# Tuning a nanobody against an NTP transferase domain

The target, from an NTP transferase domain-containing protein of Actinomycetota: MTATEEIVGLVPAAGYATRLQPLASSKEVLEIRGRPVMSFLLDRMRLAGCSRIRITTRPEKTDVVEYARREGVEVVLAHPESVSDSLLAGLAGLPNDAVALVGFPDTIWEPDDGFVPLLAEIRAGADIVLGLFEVGEPERCDVVEVSPSGEVRRISVKPERAATNLTWGILAARVASLRGLAGWDEPGRYFDALAGTGTLRSLRLGGPYDDAGTPSALTRLASDRVYDETGRRDPA

The starting binder, a 114-residue nanobody: QVQLQESGGGLVQAGGSLRLSCAASGSTLSGKLVGWYRQAPGKQREFVAISKDDLSSYAGSVKGRFTISRDNAKNTVYLQMNSLEPEDTAVYYCNVRRFFESYWGQGTQVTVSA

Backbone model:
Amino acid sequence: MTATEEIVGLVPAAGYATRLQPLASSKEVLEIRGRPVMSFLLDRMRLAGCSRIRITTRPEKTDVVEYARREGVEVVLAHPESVSDSLLAGLAGLPNDAVALVGFPDTIWEPDDGFVPLLAEIRAGADIVLGLFEVGEPERCDVVEVSPSGEVRRISVKPERAATNLTWGILAARVASLRGLAGWDEPGRYFDALAGTGTLRSLRLGGPYDDAGTPSALTRLASDRVYDETGRRDPA
Amino acid sequence: QVQLQESGGGLVQAGGSLRLSCAASGSTLSGKLVGWYRQAPGKQREFVAISKDDLSSYAGSVKGRFTISRDNAKNTVYLQMNSLEPEDTAVYYCNVRRFFESYWGQGTQVTVSA
Repeated sequence: MTATEEIVGLVPAAGYATRLQPLASSKEVLEIRGRPVMSFLLDRMRLAGCSRIRITTRPEKTDVVEYARREGVEVVLAHPESVSDSLLAGLAGLPNDAVALVGFPDTIWEPDDGFVPLLAEIRAGADIVLGLFEVGEPERCDVVEVSPSGEVRRISVKPERAATNLTWGILAARVASLRGLAGWDEPGRYFDALAGTGTLRSLRLGGPYDDAGTPSALTRLASDRVYDETGRRDPA
Repeated sequence: QVQLQESGGGLVQAGGSLRLSCAASGSTLSGKLVGWYRQAPGKQREFVAISKDDLSSYAGSVKGRFTISRDNAKNTVYLQMNSLEPEDTAVYYCNVRRFFESYWGQGTQVTVSA
């Protein structure tokens, strides 16, 4: 990868049609202790070297549009029917050899440099690299089964009974490979179709993953010390 | 009370250099996410540079010309700006973030004349 290779952050924030986040229209910018939830993802994308960040949202989500403008984030206005449609809208006009970083705007996760090792796998020849987290309610997620070497064996979208507690929460991908989302309403189904092909890799990220897009999660995060003042995970 | 004070702005001709400083008080910078942002008149604020520990990253428009650095002993973050262009004219803000906290300085004006 040369110094001129473009890394673009993609943030699906359209709300109503997404299968991976709550439909509440303003949760992406709701503040936890003075920080909008989406600010965590923006920091992580920037730290990984994104030259541009694009948020896909609806025109009527004016609070999200205004926030993006204040952060210097590009806004793609669309009416996507799914998370896949939202991501595809964000790919418009990007070079096929560019790298996209994807994360969800209502999540908070560690480590804050978690995109960096995913980029390293792209540079080593992977087309799509999933960042995996352990979660407490895997049946509400895309559940990922992996080999000991990190090869993805299977992805189950919101299974009735989860085989593991691993979900993908972030990814890095060549833009060309991510265009393959066309025709798939759920990204997890597309990734499952790629399992075992060698083009899809995964890495387990060792930190917590929180869905901060619900009022109860926001209240818990605001009142609990999930991270201490030094930036380390709070054991309580 | 965390306070950030930017300095080092001024008027410079195109092709010139400036070094901005952001002195922090009330908290240490070590282990925190530090950054520089800028806002030109009539434009939206934009990302310039970010750093934590050994990682640094830059907006595409400044990569290769600007360098973020820090001196933890002085509790200060710097932005070295070289090969300045008129399009770099803006108020520059430093930002320090940790988890749910985000602190901004008051800004320092940089003006690059053609």

Residues are numbered sequentially along each chain, not by an antibody scheme. All structures and binding effects here are computed rather than measured.

The target site mixes hydrophobic residues (Ile32, Phe40, Leu47, Ile108) with basic ones (Arg33, Arg35, Arg46) and acidic ones (Asp43, Asp112). The nanobody meets it with its binding loops, CDR1, CDR2 and CDR3, and some framework. Each round mutates the parent, meaning the best binder so far, and is judged against it.

## CDR3 and the hydrophobic patch

How does binding shift, if at all, on changing phenylalanine 100 to asparagine? It is predicted to shift sharply downward. In the parent, this CDR3 ring rests against the target's Ile32, Arg33, Phe40 and Ile108, whereas the variant has no reliable bound structure. A small polar amide is probably a poor partner for this largely oily patch.

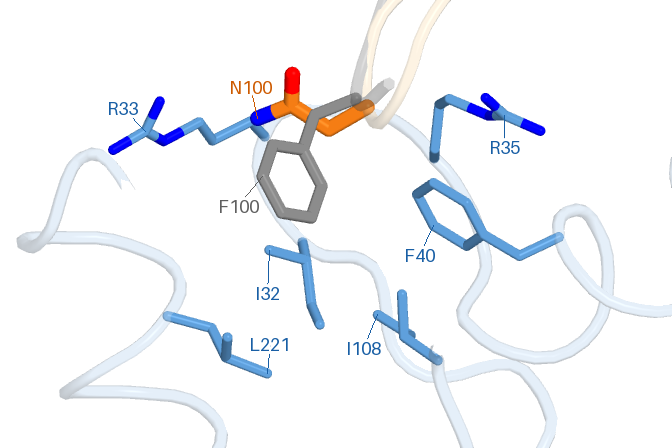
Phenylalanine 100 (gray) to asparagine (orange), overlaid on the parent's pose, with target residues including Ile32, Phe40 and Ile108 in blue. In every panel, a dashed line is a polar contact in that particular model; only those that persist from model to model count as bonds in the text.

How would you describe the impact of phenylalanine 100 to tyrosine? Strongly negative, by prediction. The ring survives, yet the binder can no longer be placed with confidence. Tyrosine adds only a hydroxyl, so the patch may lack either room or a hydrogen-bond partner for it.

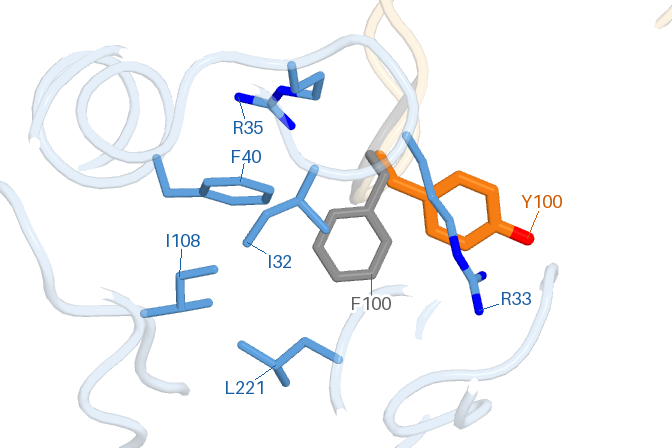
Phenylalanine 100 to tyrosine, overlaid on the parent's pose near target Ile32, Phe40 and Ile108.

## The loops around Asp43, Arg46 and Leu47 of the target

Does serine 57 to glutamate make this a weaker binder? Yes, it is predicted to be much weaker. The parent's Ser57, in CDR2, hydrogen-bonds to the backbone of target Arg46 and Gly49, and the variant finds no convincing fit. Glutamate is longer and its side chain cannot donate a hydrogen bond, which may be the trouble.

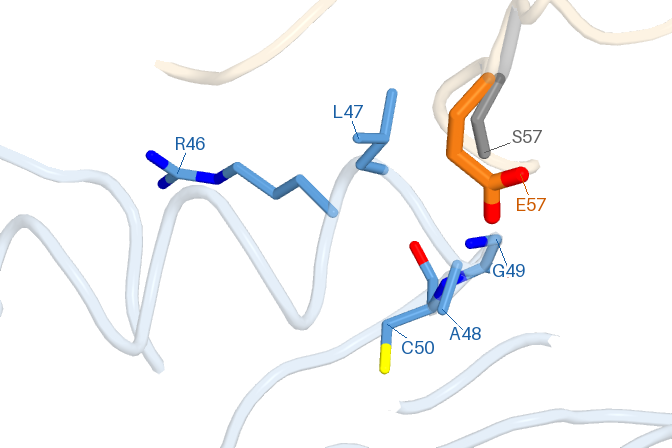
Serine 57 to glutamate, overlaid on the parent's pose near target Arg46 and Gly49.

Does pairing serine 51 to proline with arginine 97 to leucine hurt binding? Yes, modelled binding suffers badly. Ser51 in CDR2 only grazes target Leu47, while Arg97 in CDR3 forms a salt bridge with target Asp43, despite lying near the like-charged Arg35. The variant's placement is uncertain. Losing the bridge could be responsible, as could proline's constraint on the backbone.

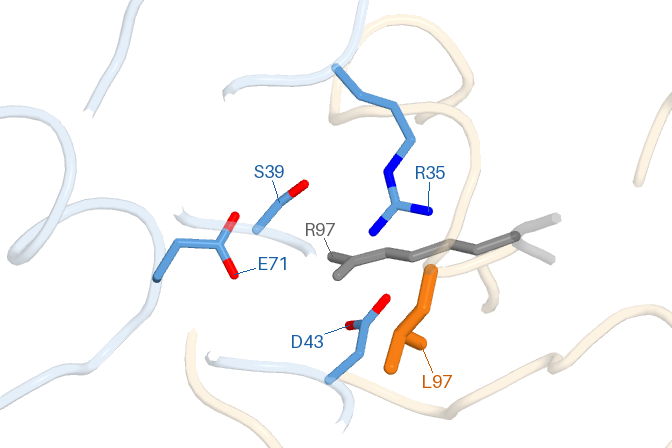
Arginine 97 to leucine, overlaid on the parent's pose near target Arg35 and Asp43.

What happens to predicted affinity with leucine 33 to arginine plus phenylalanine 100 to tryptophan? It falls steeply, and no dependable complex emerges. Leu33 in CDR1 normally lies against target Asp43 and Leu47. Arginine brings charge there and tryptophan brings bulk to the hydrophobic patch, so either might disrupt the fit.

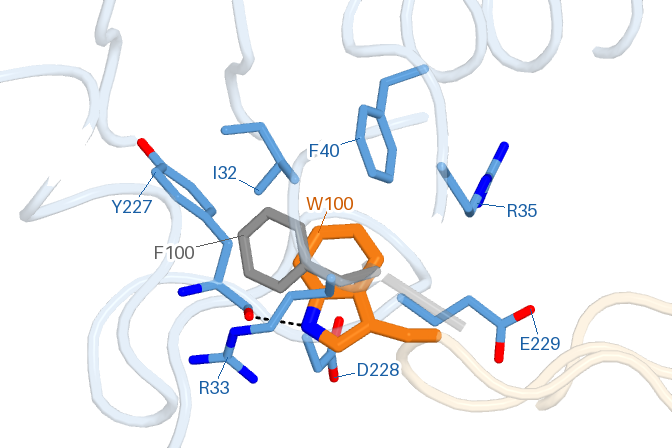
Phenylalanine 100 to tryptophan, with target Ile32, Arg33, Phe40 and Tyr227.

## Along CDR3

Is the arginine 98 to serine version a better binder than the parent? No, it is predicted to be far poorer. The parent's Arg98 touches target Glu229 and hydrogen-bonds to its backbone, while the variant has no clear binding position. Serine may lack the reach or positive charge suited to this acidic loop.

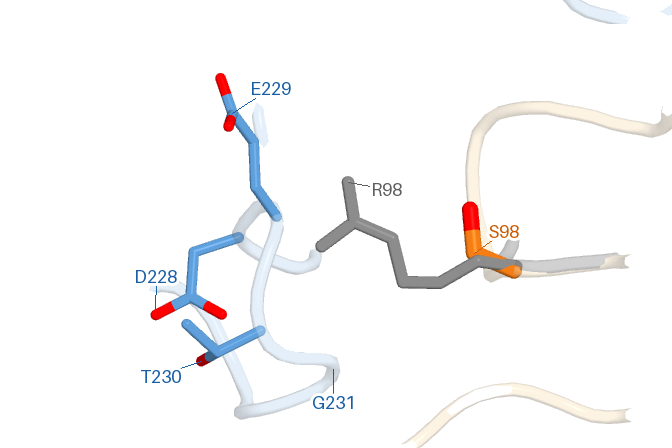
Arginine 98 to serine, overlaid on the parent's pose near target Asp228 and Glu229.

Which way, if any, does binding shift with phenylalanine 99 to isoleucine? Downward, the prediction says. Phe99 contacts target Gly231, and its backbone hydrogen-bonds to target Arg35. Isoleucine branches close to the backbone and might disturb that arrangement, though its structure is too uncertain to tell.

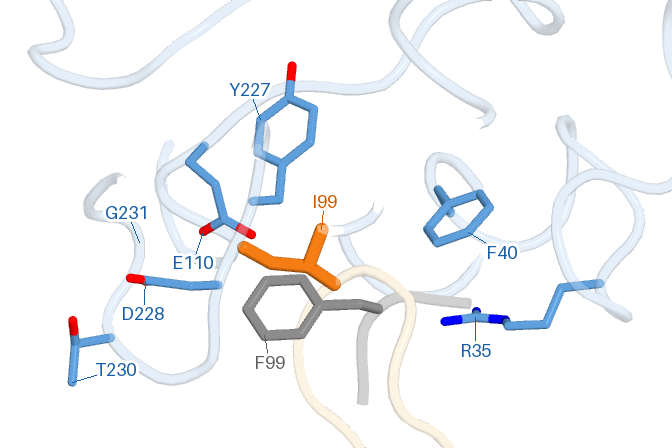
Phenylalanine 99 to isoleucine, with target Arg35, Tyr227 and Gly231.

What impact would you expect from phenylalanine 99 to methionine together with phenylalanine 100 to valine? The computed impact is negative, so the starting design remains the parent. Two contacting rings disappear, leaving no trustworthy pose. Valine may be too short for the patch around target Phe40, but its effect cannot be separated from methionine's.

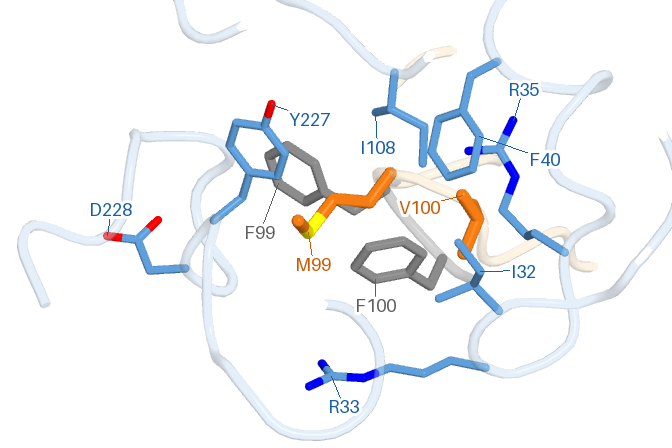
Phenylalanine 99 to methionine and phenylalanine 100 to valine, overlaid on the parent's pose near target Arg35, Phe40 and Ile108.

Does serine 102 to glutamate weaken the binder? No, it is predicted to bind more strongly, and it becomes the parent. Both side chains lie against target Arg35, but glutamate offers a complementary charge, which plausibly helps. The binder's Phe100 also gains a contact with target Leu221.

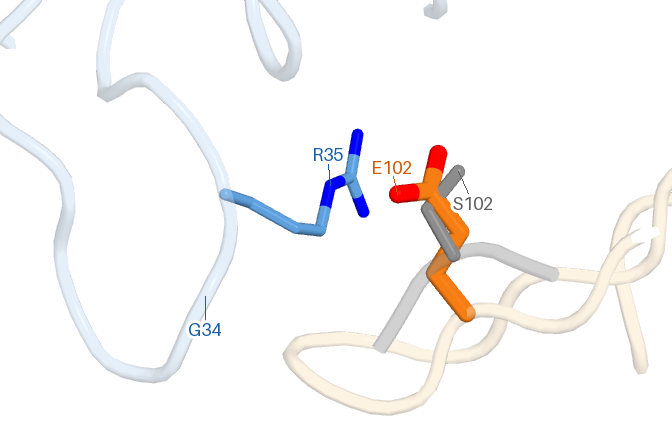
Serine 102 to glutamate, with target Gly34 and Arg35.

Does serine 57 to threonine, combined with phenylalanine 99 to leucine, hurt binding? Yes, predicted binding drops greatly, and the pair is discarded. Thr57 keeps the hydrogen bond to target Arg46's backbone but leans on Arg46 instead of Leu47. Leu99 keeps its backbone bond to target Arg35 while trading Ile108, which Phe99 touches in this parent, for Tyr227 and Gly231. Elsewhere, binder Ile50 loses target Leu47 and binder Phe100 loses target Leu221, so looser hydrophobic packing may explain the drop.

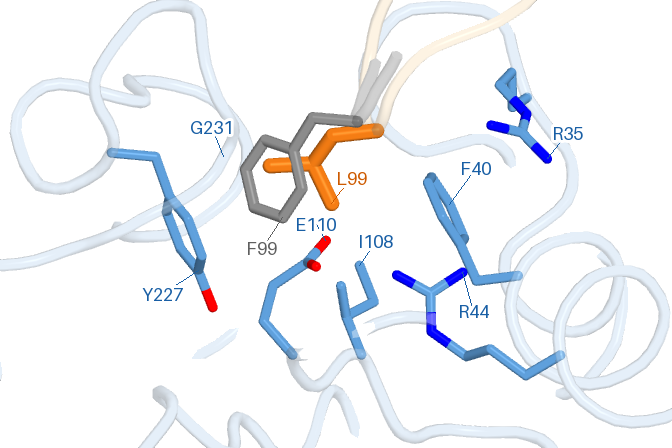
Phenylalanine 99 to leucine, with target Arg35, Ile108, Tyr227 and Gly231.

How does predicted affinity respond to arginine 98 to lysine plus phenylalanine 100 to leucine? It rises, and both mutations carry forward. Neither this parent's Arg98 nor the new lysine holds a lasting target contact. Leu100 retains target Arg33, Phe40 and Ile108, exchanging Ile32 and Leu221 for Tyr227.

The binder also repositions. Its Lys52 gains a salt bridge to target Asp113, and its Phe99 reaches target Pro208 and switches its backbone bond from Arg35 to Glu110, although its Ile50 leaves target Leu47. The gain may come from this rearrangement, with neither mutation individually credited.

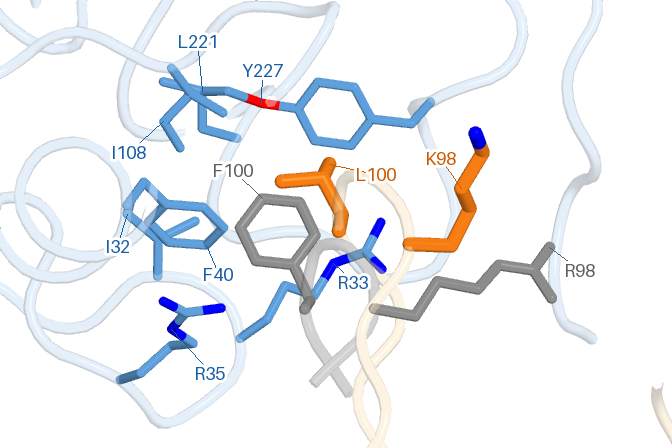
Arginine 98 to lysine and phenylalanine 100 to leucine, with target Arg33, Phe40, Ile108 and Tyr227.

## Across the three binding loops

Does a version with leucine 33 to tyrosine and isoleucine 50 to valine outperform the parent? No, it is modelled as a far poorer binder. Tyr33 keeps leucine's contacts and adds a hydrogen bond to target Asp112, while Val50 in CDR2 retains target Arg46 but loses Asp43. The binder shifts, breaking its bridge to target Asp113, returning Phe99's backbone bond from Glu110 to Arg35, and bringing its Arg97 near the target's like-charged Arg46. These costs apparently outweigh the new hydrogen bond.

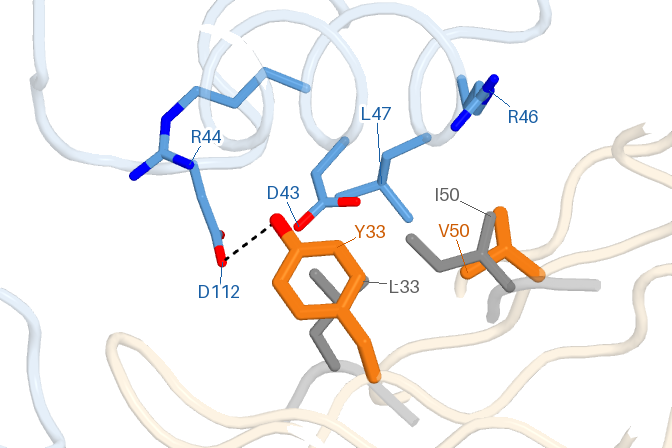
Leucine 33 to tyrosine and isoleucine 50 to valine, with target Asp43, Arg46, Leu47 and Asp112.

Can you tell how binding shifts with leucine 33 to asparagine and lysine 52 to asparagine? It shifts far downward in the prediction, with no credible pose. Both parent residues touch target Leu47, and Lys52 in CDR2 forms salt bridges with target Asp112 and Asp113. Short, neutral amides probably replace neither the packing nor the charge.

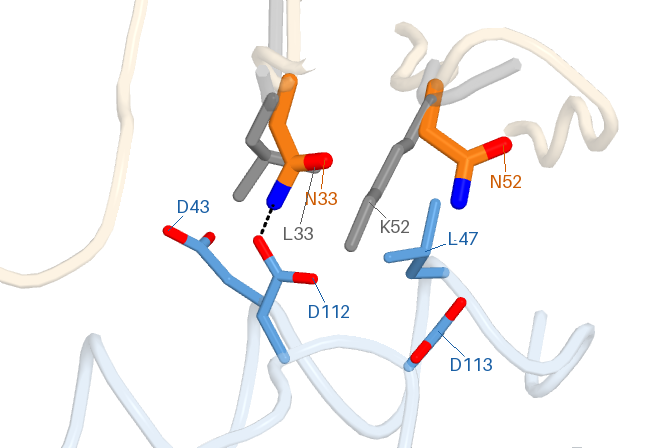
Leucine 33 and lysine 52 each to asparagine, with target Asp43, Leu47, Asp112 and Asp113.

How would you rate the impact of serine 57 to asparagine with glutamate 101 to aspartate? Positive, by prediction, and this becomes the parent. Asn57 keeps the hydrogen bond to target Arg46's backbone, adds one to Cys50's, and nestles against Arg46 and Gly49. In CDR3, Asp101 forms a salt bridge with target Arg33, where glutamate has no consistent partner. Either mutation, or both, could supply the gain.

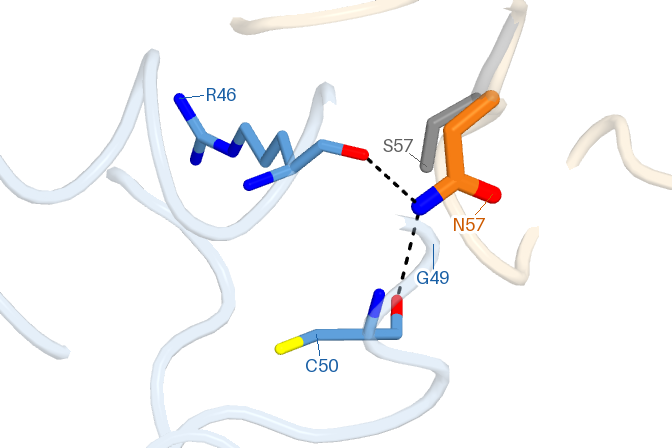
Serine 57 to asparagine, with target Arg46, Gly49 and Cys50.

Do asparagine 57 to glutamate and leucine 100 to glycine make a weaker binder? Yes, one expected to be much weaker, with no well-defined placement. Glutamate lacks the amide that can donate hydrogen bonds to the target backbone, and glycine removes the side chain that meets target Arg33, Phe40, Ile108 and Leu221 in this parent. Both losses plausibly matter.

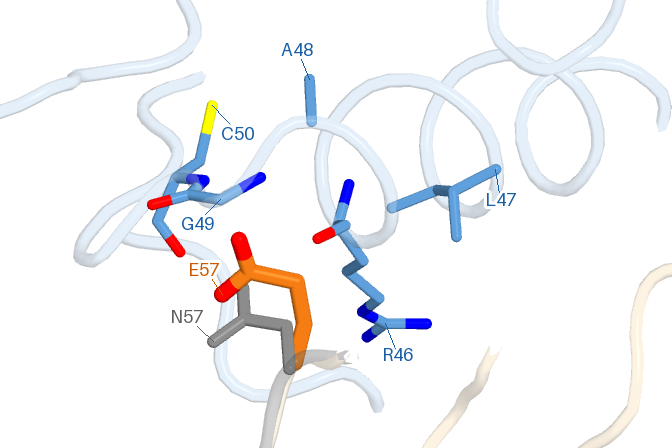
Asparagine 57 to glutamate, overlaid on the parent's pose near target Arg46, Gly49 and Cys50.

## The whole interface

The best design carries Asn57, Lys98, Leu100, Asp101 and Glu102. It is predicted to bind far better than the starting nanobody, with a confidently modelled interface.

Its sequence: QVQLQESGGGLVQAGGSLRLSCAASGSTLSGKLVGWYRQAPGKQREFVAISKDDLSNYAGSVKGRFTISRDNAKNTVYLQMNSLEPEDTAVYYCNVRKFLDEYWGQGTQVTVSA

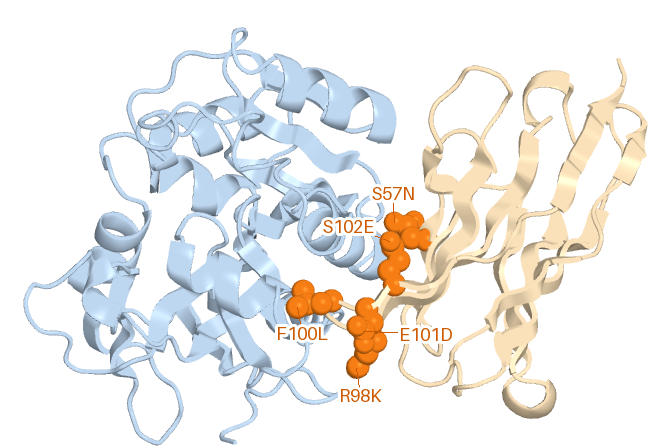
The final complex, with the target pale blue, the binder pale orange and side chains that differ from the start as orange spheres.

What does this target want from a binder? In CDR3, the predictions favor phenylalanine at 99 and a fully nonpolar leucine or phenylalanine at 100, against target Phe40 and Ile108. They favor acidic residues at 101 and 102, which end up in salt bridges with target Arg33 and Arg35. Arg97 stays paired with target Asp43, and position 98 seems to prefer a long basic side chain, though the final contacts do not explain why.

In the other loops, the favored designs keep hydrophobic Leu33, Ile50 and Leu55 against the target helix bearing Asp43, Arg46 and Leu47, and keep Lys52 beside target Asp112 and Asp113. Position 57 suits a compact hydrogen-bond donor, asparagine or serine.

The predictions argue against glutamate at 57, serine at 98, isoleucine at 99, and asparagine or tyrosine at 100. The other unfavorable mutations appear only in pairs, so treat those combinations as the thing to avoid.